Mutating a minibinder against the cytoplasmic protein USSDB7A

The target was USSDB7A, a cytoplasmic protein from Gammaproteobacteria, and the sequence used may represent a single domain of it. The site lay where a helix of the target meets neighboring strands. The binder was a helical miniprotein of 84 residues.

Target sequence: MAIYIEYDGIEGDVTADGYAKHFAVEDFSFGVGRAISMESGNMANRESTRPSLSEVVVTKELDKSSASLFSQSVTGTKGTTVKIKFVRTGEKKIEKYLELELKNVLVSSYSVTANSEGMPTESLSLSYTEVLVSHFVFDGANANGTPYRHAYSLEKGKSV

Starting binder: SSALLRFFRLVLELMLEPFEETGDPPLTLRFARRLHRMLRRMRRPNERWVRITRRAIRYVRDPRAFRRFVRAAIRELRREERRQ

Co-folded model of the target and the binder:
């Protein structure tokens, strides 16, 4: 299993077939939360706030994308599209089984960690206004899997 | 490591590029301060690189000194990369 990122305008070192110039990540986090009210002890009132999506946080080894990602964390003001692709080795080719497409992305934080013996690593946070989640099911009907998609917009606060 | 050395050199080039094209001292100062802070907070800070960024911050208001200093730093780092 691997996680590849296609960042519009920034190229990484990936050379896997079909994923050239992506950058590889080691860790990925993404979550959804909402507050549910616990105001009354005598009545279970399950009021909730509007769901919030967390920023995407990724960690990766330094590669040729790293200086540009740092620069974007300081100077970037115009959002771009970022695709996060989850892949596995299939029988004949690499299979993408999950993709998150993030819209209007800004790099909200960036840091580098160097340890004494390993490749330096970096961590970055990605702010976005929309996410499209695509699952791909490999049942033999489609060579690239059958897609199932769900979108959410932070600007509208609802599924789209 | 050679990856970290290349990273630092490339970031300095990216810092200098907008300064030469637009002469935007507030943006360049923000860039230099962010880079300096990041380098200082590393587990084993490279003291030379910390000093380079500190001096770049001091020179931002003097365009000729800033360009001359940062270009010299880039040249030194490129030589270092070739030896790696």
């Amino acid at each position: 299993m691997a996680i590849y990122i296609e960042y519009d305008g920034i190229e990484g070192d990936v050379t896997a077939d079909g994923y050239a110039k992506h950058f590889a990540v080691e860790d990925f986090s993404f979550g959804v939360g909402r507050a549910i009210s616990m105001e009354s002890g005598n009545m279970a009132n399950r009021e909730s706030t509007r769901p919030s999506l967390s920023e995407v946080v990724v960690t990766k080894e330094l590669d040729k994308s790293s200086a540009s990602l740092f620069s974007q964390s300081v100077t970037g003001t115009k959002g771009t599209t970022v695709k996060i692709k989850f892949v596995r080795t299939g029988e004949k080719k690499i299979e993408k089984y999950l993709e998150l497409e993030l819209k209007n992305v800004l790099v909200s934080s960036y840091s580098v960690t160097a340890n004494s013996e390993g490749m330096p690593t970096e961590s970055l946070s990605l702010s976005y206004t929309e996410v499209l989640v695509s699952h791909f099911v490999f049942d033999g009907a489609n060579a690239n899997g059958t897609p199932y998609r769900h979108a959410y917009s932070l600007e509208k606060g609802k599924s789209v | 490591s050679s990856a970290l050395l290349r990273f630092f050199r490339l970031v300095l080039e990216l810092m200098l590029e907008p300064f030469e094209e637009t002469g935007d001292p507030p943006l360049t100062l923000r860039f230099a301060r962010r880079l300096h802070r990041m380098l200082r907070r590393m587990r084993r800070p490279n003291e030379r690189w910390v000093r380079i960024t500190r001096r770049a911050i001091r020179y931002v208001r003097d365009p000729r000194a800033f360009r001359r200093f940062v270009r010299a730093a880039i040249r030194e780092l490129r030589r270092e990369e070739r030896r790696q």

The helical side of the target site, from S66 to T75, offered the ring of F70 among small side chains such as A67, S71 and V74. The strand side comprised Y110 to A114 and P120, with L62 in a loop nearby. At the start, the binder met this surface mainly through L4, F7, L10, V11 and L14 on its first helix and L27, F31, R34, L35 and M38 on its second.

Each step mutated the working design, meaning the best design found so far, and was compared with it. All structures and changes in binding described here were computed, and none was measured.

The first step, M38→I in the binder's second helix, came out behind in the prediction. Methionine had lain against target F70, Y110, S111 and V112, and isoleucine kept the others but no longer reached S111. Isoleucine is shorter and branches close to the backbone, so it was probably less able to follow the surface of the strand. The starting sequence remained the working design.

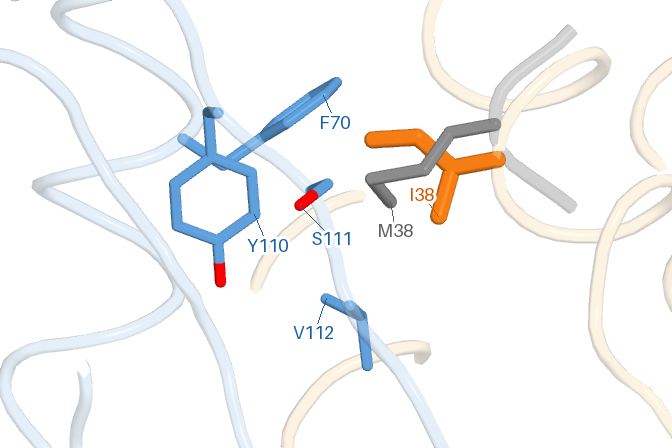
Binder mutation M38→I, with the old side chain in gray, the new one in orange and target residues F70, Y110, S111 and V112 in blue. These views use one predicted model apiece and draw its polar contacts as dashes; the description keeps to bonds found in a majority of the models.

With P18→Y/R43→P, predicted binding was improved. In the binder's first helix, P18 had made no lasting contact with the target, whereas tyrosine reached target T75. In the loop after the second helix, R43 had grazed target A114 and N115, and proline grazed T113 and A114. Binder L10 meanwhile lost its contact with target A67, as did binder L27 with target T75. Removing a proline may have steadied the helix, and adding one may have stiffened the loop, but the step did not separate these effects from the new tyrosine contact. Both mutations entered the working design.

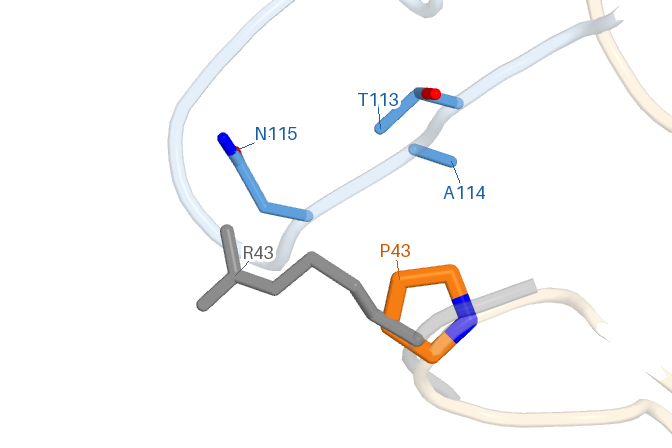
Binder mutation R43→P beside target T113, A114 and N115.

P43→Y, at the same loop position, was computed to be strongly unfavorable. The proline's light touch on target T113 and A114 disappeared, and the tyrosine found no consistent partner, although binder L27 regained target T75. So small a change in contacts hardly explained so large a loss, which suggested that proline mattered for the shape of the loop. P43 was kept.

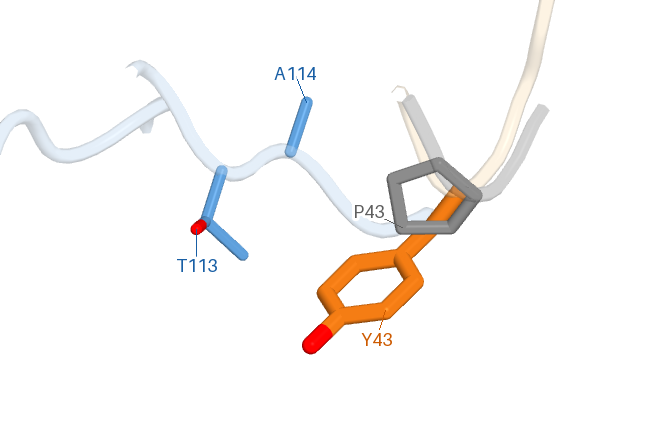
Binder mutation P43→Y beside target T113 and A114.

The pair M38→I/R44→Y reduced predicted binding. Isoleucine again held target F70, Y110 and V112 while giving up S111. In the binder's loop, tyrosine settled against target S116, which R44 had only brushed, and binder P43 came to rest on target A114. The result resembled that of M38→I alone, so isoleucine was a plausible cause, though the tyrosine's own effect remained unknown. Neither mutation was carried forward.

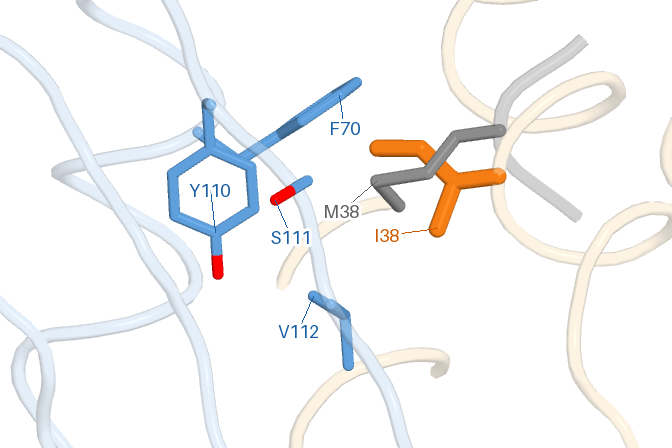
Binder mutation M38→I with target F70, Y110, S111 and V112.

M38→N came out ahead in the prediction. Asparagine gave up the methionine's contacts with target F70 and Y110, stayed against S111 and V112, and formed a hydrogen bond to the backbone of V112. Elsewhere, binder L10, M42 and P43 gained contacts with target A67, T113 and A114, respectively. A short amide is well suited to pairing with exposed backbone groups on a strand. Since isoleucine had also shortened the side chain and fared worse, the benefit probably came from this polar match and the closer seating of the loop. N38 joined the working design.

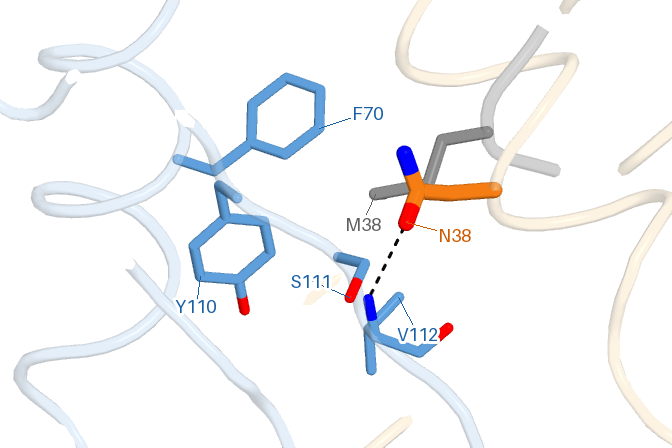
Binder mutation M38→N with target F70, Y110, S111 and V112.

Predicted binding was greatly reduced by L27→W, early in the binder's second helix. Leucine and tryptophan alike only skimmed target V74, but the binder as a whole shifted on the target. The large ring thus added no packing of its own and may have been accommodated only by disturbing the fit. Leucine was retained.

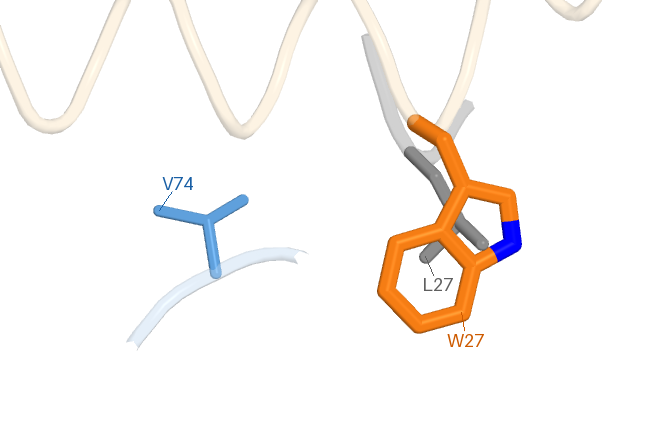
Binder mutation L27→W near target V74.

L35→Y, further along that helix, fell far behind in the prediction. Leucine had rested against target F70, and with tyrosine the binder could no longer be placed reliably on the target. There were therefore no new contacts to interpret, but a reasonable inference was that the space beside F70 could not take a larger, rigid ring carrying a hydroxyl group. The mutation was dropped.

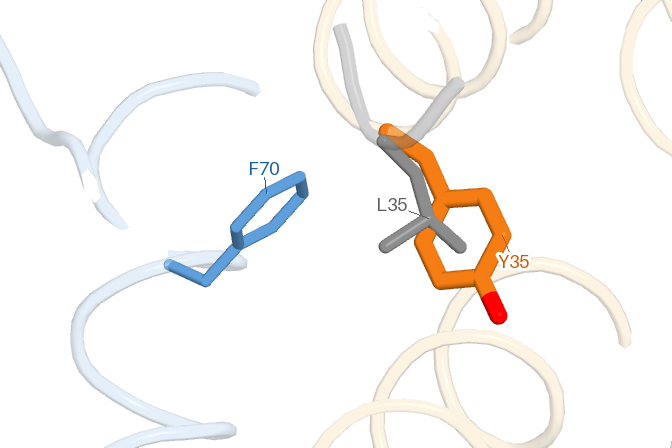
Binder mutation L35→Y near target F70.

The combination L10→Y/L35→W was computed to be highly unfavorable. These leucines, on the binder's first and second helices, had covered target A67 and F70, respectively, and the variant had no dependable bound arrangement. Crowding at position 35 would agree with the preceding step, but the tyrosine at position 10 could also have contributed. Both leucines stayed.

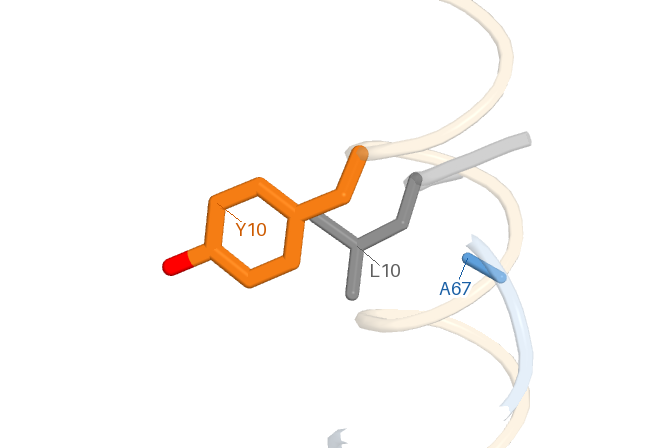
Binder mutation L10→Y near target A67, with the variant superimposed on the earlier design's pose.

For F8→A, in the binder's first helix, predicted binding was sharply reduced. Neither side chain made a persistent contact with the target. Yet binder L14 lost target S71 and binder L35 lost target F70, while binder L27 gained target T75. Changes on both helices suggested that the phenylalanine helped support the binder's own structure, holding other side chains where they could meet the target. F8 was kept.

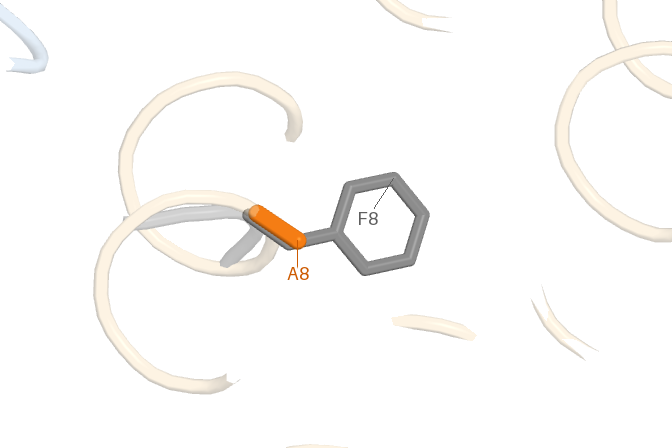
Binder mutation F8→A, with no target residue near enough to be shown.

Y18→F/M42→A came out far behind in the prediction. Binder Y18 had lain on target T75, and M42, in the binder's loop, on target V112 and T113. After the mutations, the position of the binder was uncertain. One change removed only a hydroxyl group and the other most of a nonpolar side chain, but the loss could not be assigned to either alone. The working design stood as before.

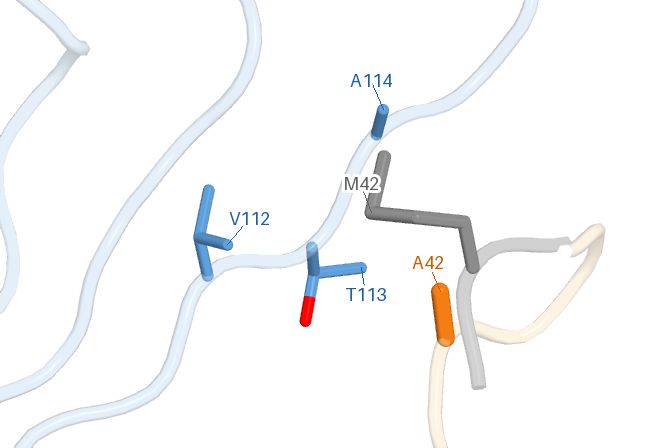
Binder mutation M42→A beside target V112, T113 and A114.

F31→V/L35→N, both in the binder's second helix, brought a large reduction in predicted binding. F31 had spanned target F70, S71, V74 and T75, with binder L35 also leaning on F70, and no trustworthy complex emerged for the variant. Shrinking one side chain while making the other polar probably dismantled the nonpolar cover over the target helix, though their separate shares were unknown. Neither was adopted.

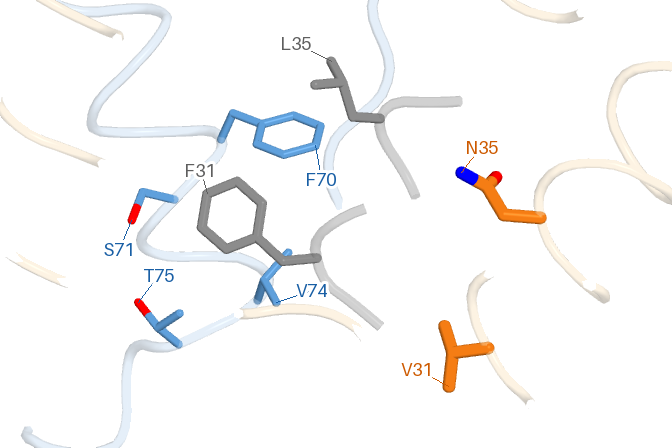
Binder mutations F31→V/L35→N with target F70, S71, V74 and T75, the variant being overlaid on the earlier design's pose.

The single mutation F31→M was computed to be unfavorable. Methionine preserved the contacts with target F70, S71 and V74 but missed T75, and binder L14 lost its contact with target S71. A flexible nonpolar chain appeared to be only a partial substitute for the broad, flat face of the ring. Phenylalanine remained.

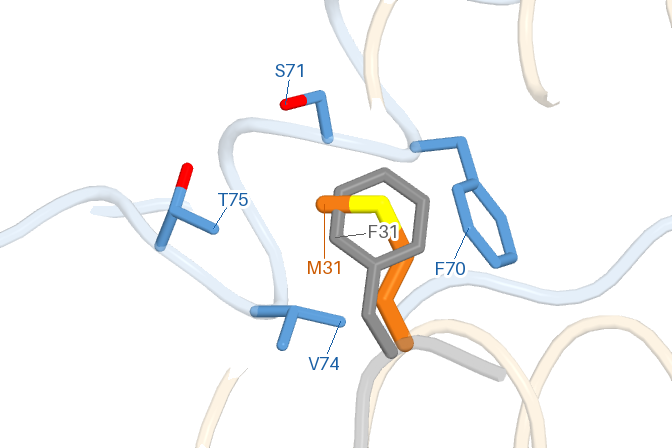
Binder mutation F31→M with target F70, S71, V74 and T75.

E47→R, in the binder's third helix, put the variant far behind in the prediction. Neither residue engaged the target in a sustained way, and the new contacts of binder L27 with target V74 and T75 did not explain the loss. One possibility was that reversing a negative charge in an already arginine-rich binder upset its internal electrostatics. The glutamate was retained.

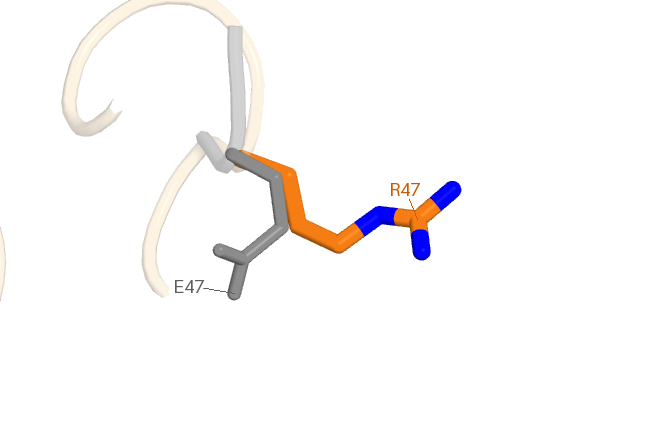
Binder mutation E47→R, with no target residue close enough to appear.

With L27→A, predicted binding was much reduced. Although the leucine had made only glancing contact with target V74, the alanine variant could not be positioned with any certainty. Both a much larger and a much smaller side chain had now fared poorly here, which suggested that leucine's size suited the local packing of the binder at the edge of the interface. L27 stayed.

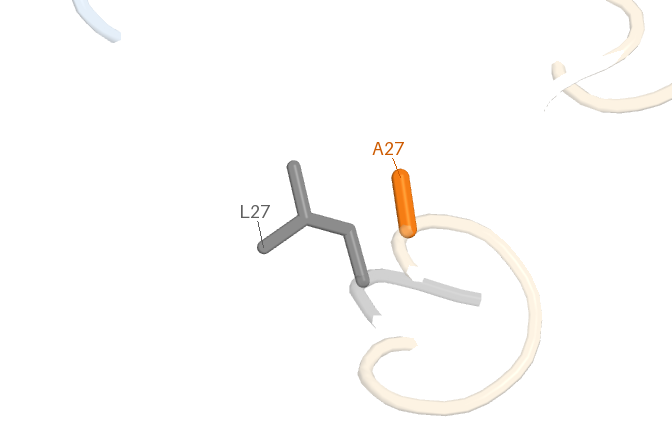
Binder mutation L27→A, with no target residue within range of the view.

M42→L left predicted binding essentially unchanged. Leucine lay against target V112 and T113 just as methionine had, though binder F7 lost its contact with target V112. This loop position seemed to accept either nonpolar side chain of similar bulk. With no clear gain, the working design kept methionine.

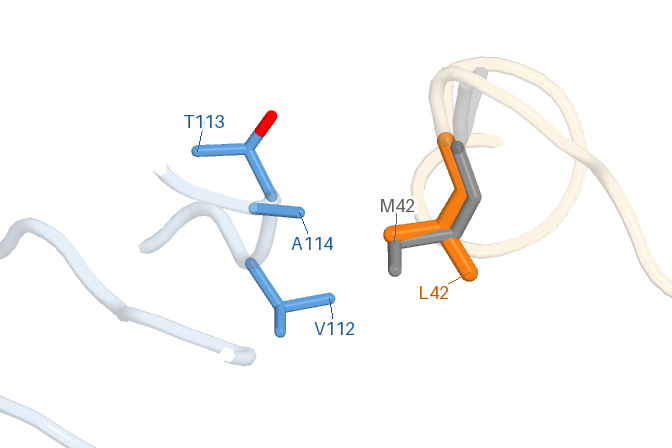
Binder mutation M42→L beside target V112, T113 and A114.

F7→W/N38→Y was computed to be very unfavorable. On the binder's first helix, tryptophan kept the contacts with target L62, S66, A67 and F70, but traded packing against Y110 and V112 for a hydrogen bond to Y110. On the second helix, tyrosine abandoned target S111 and V112, including the backbone hydrogen bond, to lie against F70 and Y110 and bond to the backbone of Y110. Binder M42 and P43 also lost target T113 and A114. The added bulk may have lifted the loop away from the strand, at a cost that new hydrogen bonds did not repay. Neither mutation was tested alone, and neither was kept.

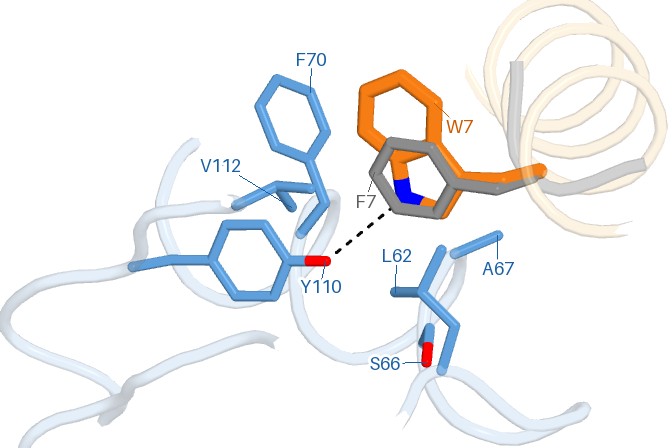
Binder mutation F7→W with target L62, S66, A67, F70, Y110 and V112.

The best design overall carried P18→Y/M38→N/R43→P. It came out ahead of the starting binder in the prediction, and its interface was modelled with confidence.

Final binder: SSALLRFFRLVLELMLEYFEETGDPPLTLRFARRLHRNLRRMPRPNERWVRITRRAIRYVRDPRAFRRFVRAAIRELRREERRQ

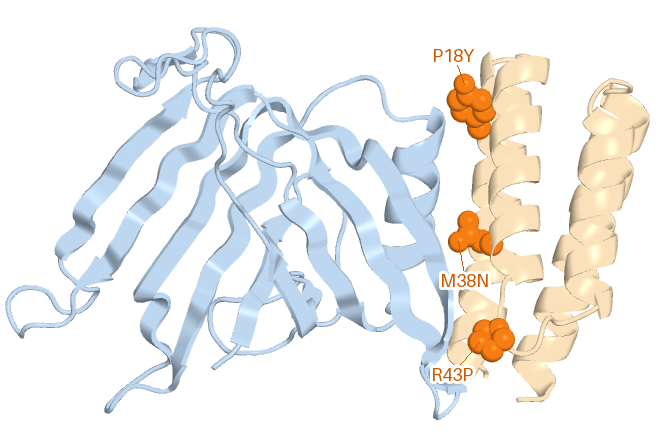
The whole final complex, with the target in pale blue, the binder in pale orange and the side chains changed by P18→Y/M38→N/R43→P as orange spheres.

Taken together, the predictions favored a closely fitted nonpolar surface over the target helix. Binder F7, V11, F31 and L35 gathered around target F70, with binder L10 and L14 on target A67 and binder L4 on target P120. Binder R30 and R34 lay against target V74, and R34 also hydrogen-bonded to the backbone of target S73, although neither arginine was varied. Phenylalanine was preferred to methionine at binder position 31, and leucine to tyrosine at 35. Binder Y18 extended the cover to target T75, but its contribution was never isolated.

Along the target strand, the predictions favored a short amide at binder position 38 that could bond to the backbone of target V112, followed by methionine or leucine at 42 and proline at 43. They weighed against isoleucine at 38 and against the variants that put larger aromatic rings into the center of the interface. They also favored preserving binder F8, L27 and E47, which made little or no contact with the target but whose replacement brought large losses in predicted binding.